Side-chain recognition between a minibinder and an alpha/beta hydrolase

The target is an alpha/beta hydrolase family protein from Alphaproteobacteria: MTMPWSARCDGSDPAVTTTPLPGEADTAPPLILRHPADGTARGIVVFCHGLGSSGRAYGELTEAWVRQGYVVIHPTFADSIFEVAKTHPDLGLDPSDDTLVLWSRTRPAAREAMMRILHDPAYGLDRIRIVTAILDRLPDILATIGTDPAGLPLAIAGHSFGAYTAQLLAGAVVDLPDGTRSFAEPRFSAALVLSGQGRDQQGLREGSWDAMTGPVLTVTGTRDGGAKGQDWHWKCEPFDLAPPGGKMLAVLDDATHYLGGMTPEGSVVPHQFDALRMVTAAFLDAHLANRPGAWNWLELIEDRIGDCPVVFRRK

The starting binder is a helical protein of 67 residues: MSELARELKEFLEKVDPDDEEELAAILRGLLDLADQGYPEYNEMIDVFMEFIDENDLEDKLKEYFRR

The predicted pose of the binder on its target:
Amino acid sequence: MTMPWSARCDGSDPAVTTTPLPGEADTAPPLILRHPADGTARGIVVFCHGLGSSGRAYGELTEAWVRQGYVVIHPTFADSIFEVAKTHPDLGLDPSDDTLVLWSRTRPAAREAMMRILHDPAYGLDRIRIVTAILDRLPDILATIGTDPAGLPLAIAGHSFGAYTAQLLAGAVVDLPDGTRSFAEPRFSAALVLSGQGRDQQGLREGSWDAMTGPVLTVTGTRDGGAKGQDWHWKCEPFDLAPPGGKMLAVLDDATHYLGGMTPEGSVVPHQFDALRMVTAAFLDAHLANRPGAWNWLELIEDRIGDCPVVFRRK
Amino acid sequence: MSELARELKEFLEKVDPDDEEELAAILRGLLDLADQGYPEYNEMIDVFMEFIDENDLEDKLKEYFRR
Repeated sequence: MTMPWSARCDGSDPAVTTTPLPGEADTAPPLILRHPADGTARGIVVFCHGLGSSGRAYGELTEAWVRQGYVVIHPTFADSIFEVAKTHPDLGLDPSDDTLVLWSRTRPAAREAMMRILHDPAYGLDRIRIVTAILDRLPDILATIGTDPAGLPLAIAGHSFGAYTAQLLAGAVVDLPDGTRSFAEPRFSAALVLSGQGRDQQGLREGSWDAMTGPVLTVTGTRDGGAKGQDWHWKCEPFDLAPPGGKMLAVLDDATHYLGGMTPEGSVVPHQFDALRMVTAAFLDAHLANRPGAWNWLELIEDRIGDCPVVFRRK
Repeated sequence: MSELARELKEFLEKVDPDDEEELAAILRGLLDLADQGYPEYNEMIDVFMEFIDENDLEDKLKEYFRR
């Protein structure tokens, strides 16, 4: 077995099954489980969606992980635009409108509300509570798809606001109104930070990453940016400011905030999105699952990545 | 009103309101720039949506994005 990323490559990959789990009233959010149809489970990934998105999104990326044998759990958080439409009826948003993730962004009142939500610590804390509860209930959750989580390694992943969630669970500390807080979750053994945040936003600051000591993949693009006009160099700070040990940075040339294919409308820049799928899958195979040959593949990835120019750094 | 928003408004006077592909591309471009940290593009999104409303194009454009 020589090449773990080769599993992106052929029609012999296991089929992907999507299993929705409805939420329970005020206690449990809805989940989408994406998992191998053949029952393979090399590890579990909890994927945190961006601001305004939902657990129904991101399958274009996470199905590549499922084909490598990972079970991916996608919660829908209270800051999903579909949930905000229900809890903020004054915005006039129809929660049954399937274009709402994109279309709400055309409404000034909705944009303003979502910016307030992004910067309100209560929503970030609620995300942490939900992910922790998923881990506490993991045997019951995975019993629904016939999977035993015992002995399986766990990773946290997220895009945009979901990358903020992933960083905190991976050990980044934040200054909140009531003091500096840690939400490090030692049950996770690896993290994927897709278009994350640097210093001077949402409580992240100098020293925030000192305790983020485990393996972390940080990904950004040269057209990526932050909510306060920061550029992609700021998006590299989760790598730059973390201690060495299992850290990897990938900077995709000419990629936007959506890294080639995670847009609300589903548009894809194929060479960028192939690179994203390849890098994230290779990182999981090495750092989460420790698969035979995965470390050598990851070490040589610059020679194997396709047509997308990518700057790679490691420490 | 910013200079970029005025330029967009003048440009939109020349856009065929039946060209759904071009309208979708304009909106995608504006949203992408706003996401890259250029919040002044929110004003341009508002100008674009005024054009969409004036021409009764909302449902047509939403349908385009469902594909």

The site has two parts. A helical segment of the target presents Leu102, Trp103, Arg105, Thr106 and Arg111, with Asp97 and Asp98 in the preceding loop. Nearby loops contribute Arg223 to Gln230, Thr256 to Tyr258, and Glu265. The binder meets them with helices 2, 3 and 4 and the loop after helix 2. All structures and binding outcomes here are computed, not measured. Each trial is compared with the incumbent, the best design so far.

(1) The predicted effect of aspartate 32 to glutamate with leucine 61 to tyrosine is strongly negative. In helix 2, Asp32 has no steady contact, whereas the longer Glu32 brings its negative charge near the target's Glu265. In helix 4, Leu61 rests against the target's Trp103, which Tyr61 only grazes. The binder's Leu31 also loses the target's Leu102. Repulsion and poorer nonpolar packing may both contribute.

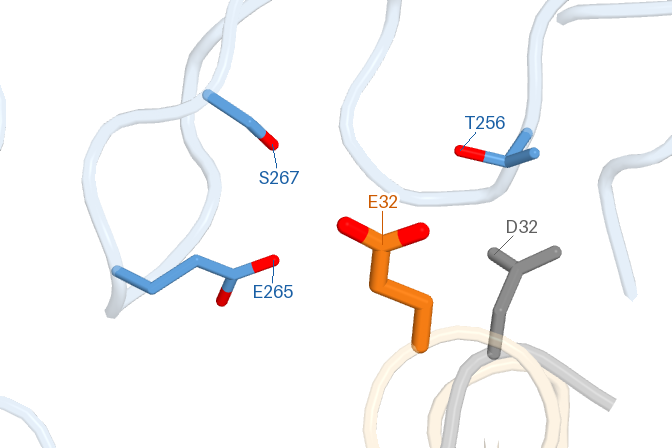
Aspartate 32 to glutamate, with the old side chain gray, the new one orange, and the target's Thr256, Glu265 and Ser267 blue. Only one of the repeated predictions is pictured each time, with dashes for its possible hydrogen bonds; some don't hold up in repeat predictions, and the text doesn't count them.

(2) For leucine 4 to alanine with tyrosine 38 to asparagine, the computed change in binding is negligible. Position 4, in helix 1, has no steady contact either way, and Asn38, in the loop, merely brushes the target's Ala227. The pose shifts: the binder's Asp35 gains contact with His257 but loses its bonds to Arg105 and Tyr258, and its Arg28 loses a salt bridge to Glu265. The contacts do not explain why this costs so little. The incumbent stands.

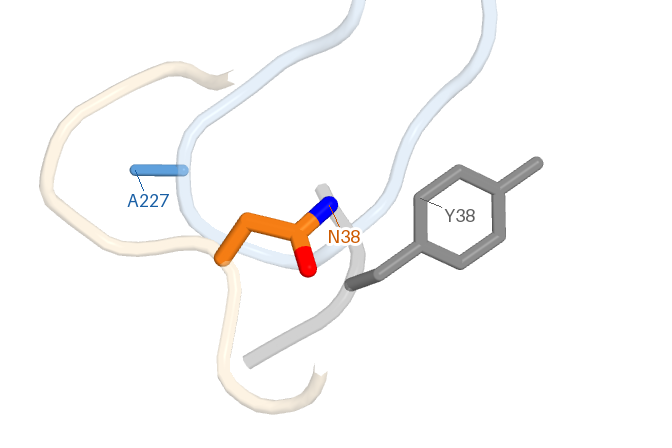
Tyrosine 38 to asparagine, beside the target's Ala227.

(3) Here arginine 28 to lysine and leucine 31 to glycine, both in helix 2, are examined. Predicted binding is greatly diminished. Lys28 still touches the target's Glu265, but without the salt bridge. Leu31 lies against the target's Leu102 and Arg105 and makes a backbone hydrogen bond with the latter; Gly31 hardly reaches Arg105. Glycine removes nonpolar surface and tends to destabilize helices, making it a plausible, though unisolated, cause.

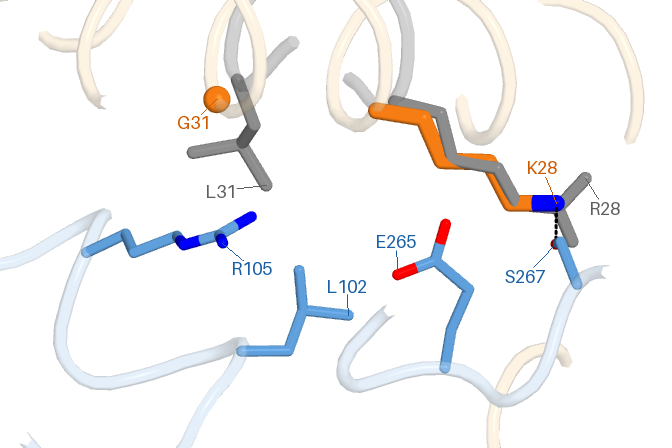
Arginine 28 to lysine and leucine 31 to glycine, with the target's Leu102, Arg105, Glu265 and Ser267.

(4) Introducing glycine 37 to alanine and lysine 62 to isoleucine sharply decreases predicted affinity. In the loop, Ala37 fits against the target's Gly225, Gly226 and Gly229, making more contact than glycine does. In helix 4, Ile62 keeps the contact with Trp103 but cannot form lysine's salt bridge to the target's Asp97, and the binder's Arg66 loses its bridge to Asp98. The added packing apparently does not repay the lost charge pairs, though alanine might also strain the loop.

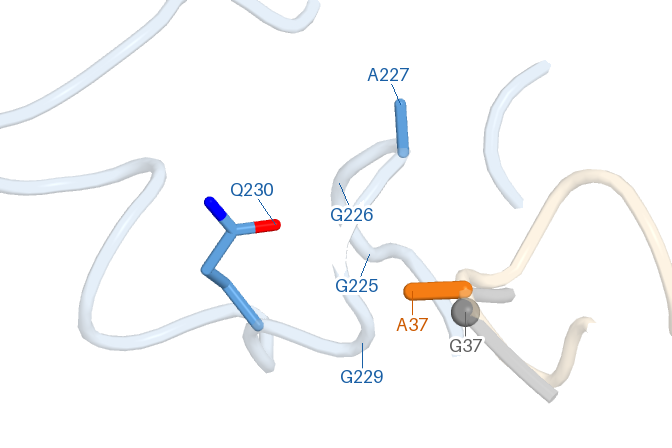
Glycine 37 to alanine, with the target's Gly225, Gly226, Ala227, Gly229 and Gln230.

(5) The effect of glutamine 36 to serine with phenylalanine 65 to tryptophan is predicted to be positive. Gln36 leans on the target's Arg223, whereas Ser36 forms a backbone-to-backbone hydrogen bond with Gly225 and another hydrogen bond to the backbone of His257. The smaller residue may let the binder's loop settle closer. In helix 4, Trp65 retains Phe65's contact with Leu102 but gives up Trp103. The binder's Arg28 trades its Glu265 salt bridge for a hydrogen bond to the Pro264 backbone. Both substitutions enter the new incumbent, their contributions unseparated.

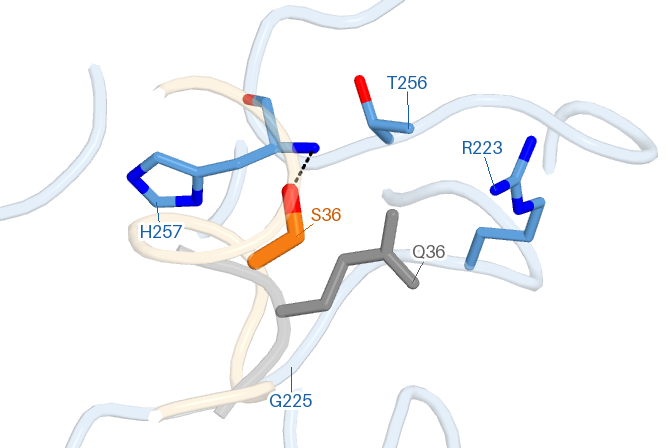
Glutamine 36 to serine, with the target's Arg223, Gly225, Thr256 and His257.

(6) For leucine 27 to lysine with lysine 62 to methionine, the modelled change in binding is a large decrease. No reliable pose emerges, so only the old contacts can guide interpretation. Leu27, in helix 2, covers the target's Thr106, while Lys62 pairs with Asp97 and lies along Thr99 and Trp103. Placing charge at a packed position and removing it opposite an acid could each be costly.

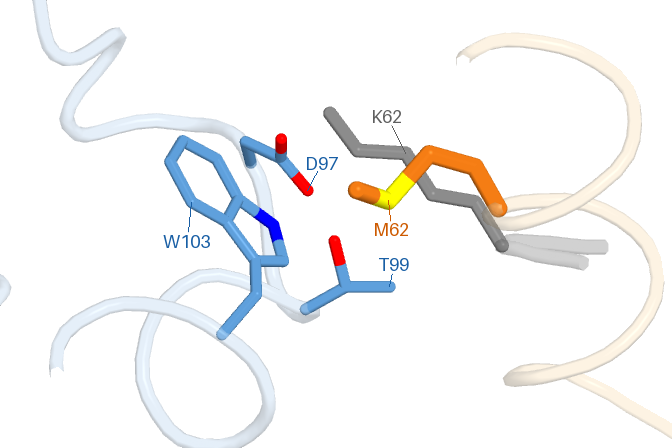
Lysine 62 to methionine, with the target's Asp97, Thr99 and Trp103.

(7) This trial examines aspartate 35 to asparagine and leucine 61 to phenylalanine. Computed binding is diminished. Asp35, in helix 2, forms a salt bridge with the target's Arg105 and a hydrogen bond with Tyr258. Asn35, similar in shape but uncharged, keeps only its packing against Tyr258. Phe61 still contacts Trp103, so the missing charge is the more visible explanation, although the binder's Arg28 and Asp32 also lose contacts around Gly266.

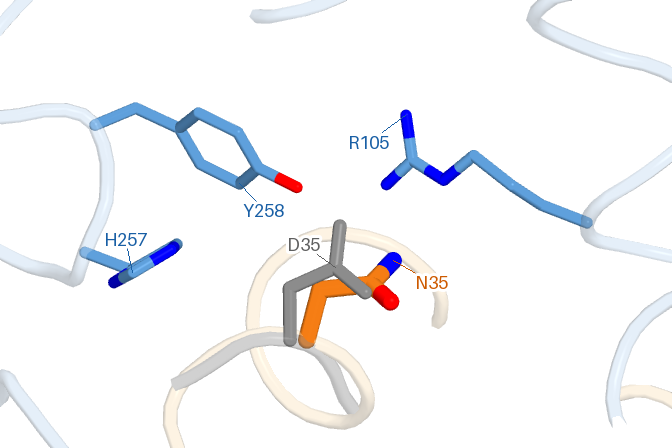
Aspartate 35 to asparagine, with the target's Arg105, His257 and Tyr258.

(8) Introducing aspartate 32 to glutamate and tryptophan 65 to valine increases predicted affinity. In the incumbent, Asp32 hydrogen-bonds to the target's Thr256 and Ser267. Glu32 keeps the Thr256 bond, releases Ser267 and reaches Tyr258, without the close approach to Glu265 seen in trial 1. The compact Val65 contacts Trp103 in place of Leu102. Both are carried forward. Since glutamate 32 also belongs to an unfavorable pair in trial 1, its value may depend on its surroundings, or the partner substitutions may decide both outcomes.

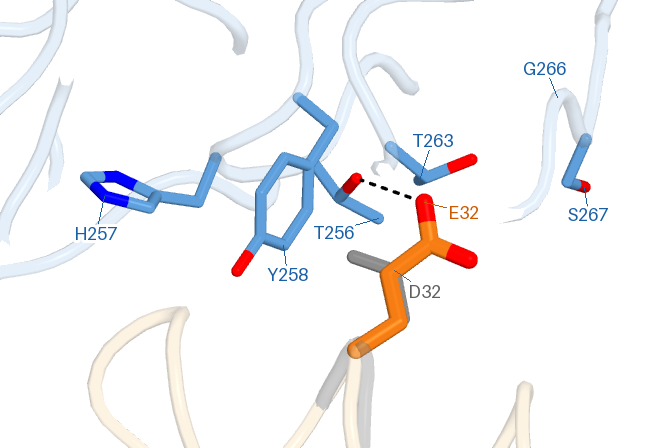
Aspartate 32 to glutamate, with the target's Thr256, His257, Tyr258, Thr263, Gly266 and Ser267.

(9) The expected effect of glutamate 22 to alanine with methionine 44 to alanine is strongly negative. Neither position, in helices 2 and 3 respectively, touches the target steadily before or after, so the contacts offer no explanation. These side chains may help hold the binder's own helices in place.

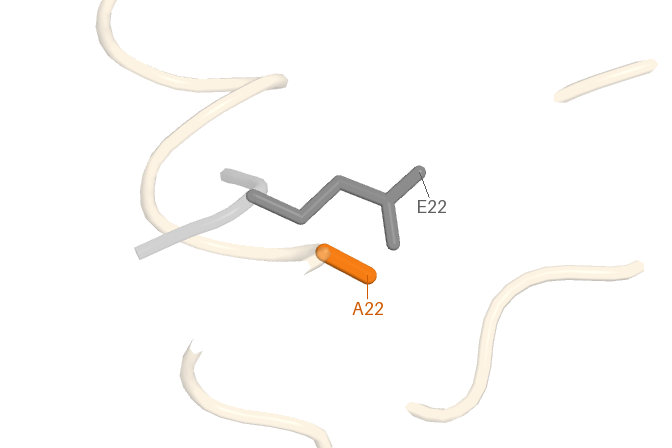
Glutamate 22 to alanine, with the old binder laid onto the new pose and no target residue near enough to draw.

(10) For aspartate 35 to glutamate with tyrosine 38 to arginine, the predicted change in binding is a decrease. Glu35 preserves the salt bridge to the target's Arg105 and packs against His257 and Tyr258, but lacks the Tyr258 hydrogen bond. Tyr38 skims the target's Arg223, while Arg38 makes no steady contact. The binder's Ser36 loses both hydrogen bonds to the target's backbone, suggesting a disturbed loop.

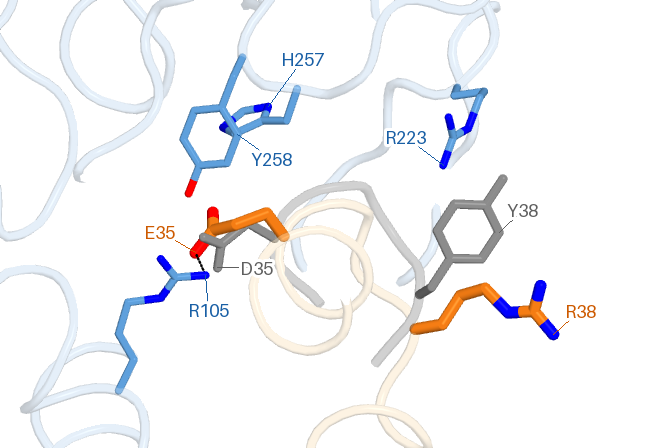
Aspartate 35 to glutamate and tyrosine 38 to arginine, with the target's Arg105, Arg223, His257 and Tyr258.

(11) Here aspartate 46 to glutamate and lysine 62 to glutamate are examined. Modelled binding is severely diminished, and the binder cannot be placed with confidence. Asp46, in helix 3, pairs with the target's Arg111, and glutamate there conserves the charge. Glu62, however, would put an acid opposite the target's Asp97. Every replacement of Lys62 so far accompanies a large loss, which points to a need for positive charge, though none is tested alone.

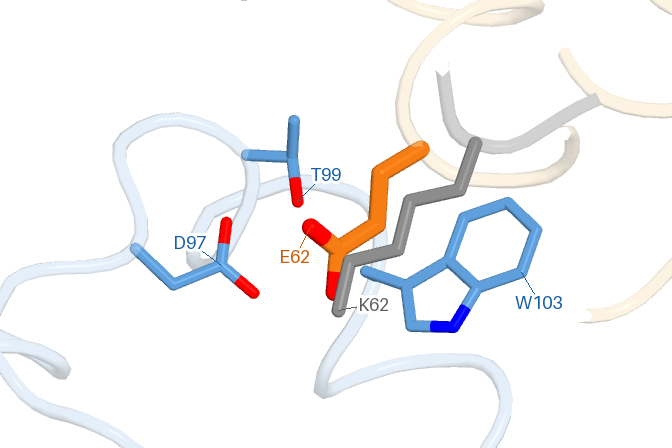
Lysine 62 to glutamate, laid onto the earlier design's pose, with the target's Asp97, Thr99 and Trp103.

(12) Introducing aspartate 35 to glutamate and tyrosine 64 to glutamate leaves predicted affinity essentially unchanged, and the incumbent stays. Glu35 again keeps the bridge to the target's Arg105 and gives up the Tyr258 hydrogen bond, while the binder's Arg28 regains its bridge to Glu265. Position 64, in helix 4, has no steady contact in either form. Glutamate thus seems tolerable at 35, which casts suspicion on Arg38 in trial 10.

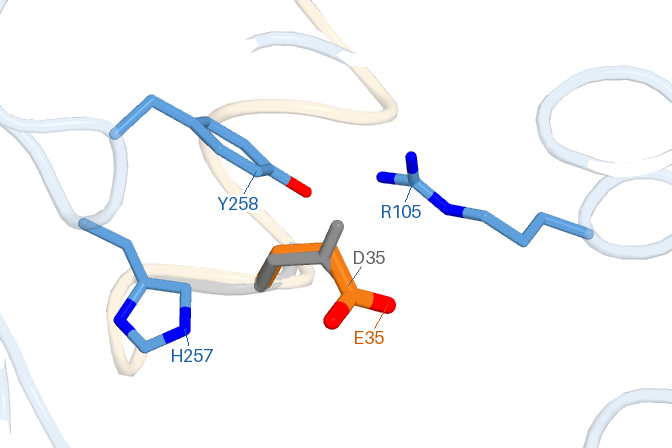
Aspartate 35 to glutamate, with the target's Arg105, His257 and Tyr258.

(13) The computed effect of aspartate 35 to glutamate with proline 39 to isoleucine is strongly negative. Pro39, in helix 3, has no steady contact, and Ile39 just grazes the target's Ala227, yet the pose shifts. Glu35 leaves Arg105 and lands near the like-charged Glu265. The binder's Leu27, Arg28 and Leu31 lose packing, while Ile45, Leu61 and Val65 gain some. Proline's rigidity may help set the geometry that keeps the acid at 35 paired.

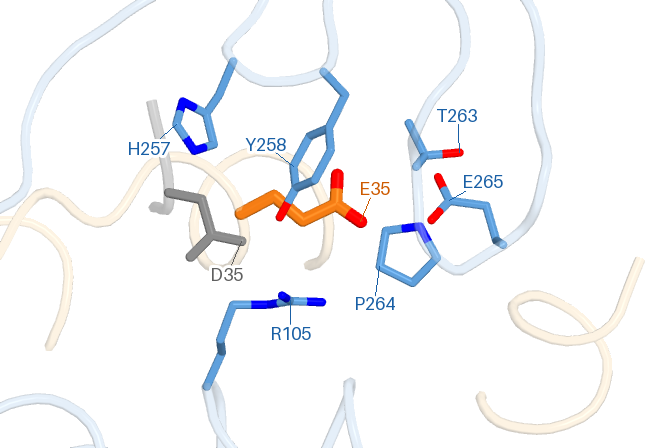
Aspartate 35 to glutamate, with the target's Arg105, His257, Tyr258, Thr263, Pro264 and Glu265.

(14) For tyrosine 38 to arginine with proline 39 to isoleucine, the predicted change in binding is a decrease. Neither new side chain contacts the target steadily, and Tyr38's light touch on Arg223 disappears. As in trial 10, the binder's Ser36 loses its bonds to the target's Gly225 and His257. Arg38 is common to both trials and may unsettle the loop, perhaps through repulsion from Arg223.

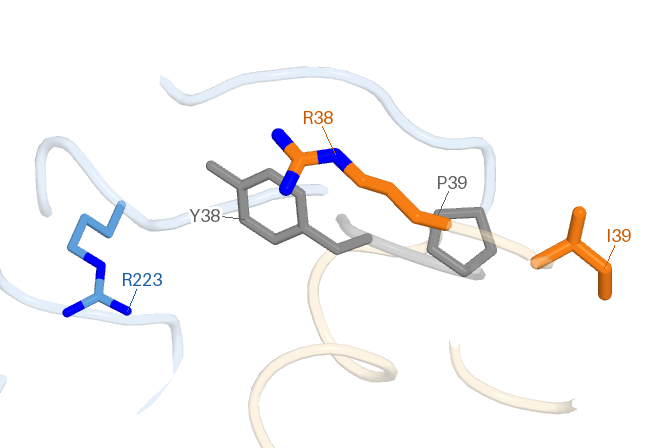
Tyrosine 38 to arginine and proline 39 to isoleucine, with the target's Arg223.

The best design is the incumbent from trial 8, carrying Glu32, Ser36 and Val65. It has a confidently modelled interface and is predicted to bind far better than the start: MSELARELKEFLEKVDPDDEEELAAILRGLLELADSGYPEYNEMIDVFMEFIDENDLEDKLKEYVRR

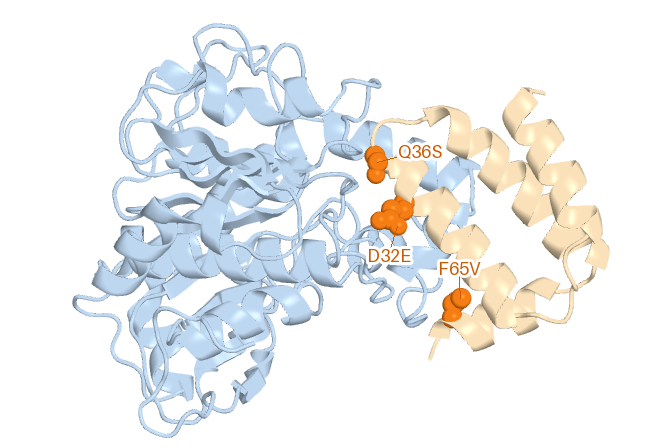
The whole final complex, with the target pale blue, the binder pale orange, and side chains that differ from the start as orange spheres.

For this target, the predictions favor a nonpolar center bordered by matched charges. The binder's Leu27, Leu31, Met49, Leu61 and Val65 cover the target's Leu102, Trp103 and Thr106, with Glu58 hydrogen-bonding to Trp103. Basic side chains at binder positions 62 and 66 meet Asp97 and Asp98, while acids at 35 and 46 meet Arg105 and Arg111. Toward the target's loops, the favored design uses a small polar residue at 36 to bond with the backbone of Gly225 and His257, and glutamate at 32 to reach Thr256 and Tyr258.

With the caution that all substitutions come in pairs, the predictions disfavor losing the charge at 62 or 35, lysine at 27, glycine at 31, aromatic rings at 61, arginine at 38, and poses that bring an acid close to the target's Glu265. They also favor keeping Pro39 and the Glu22 and Met44 pair, although none of these steadily touches the target.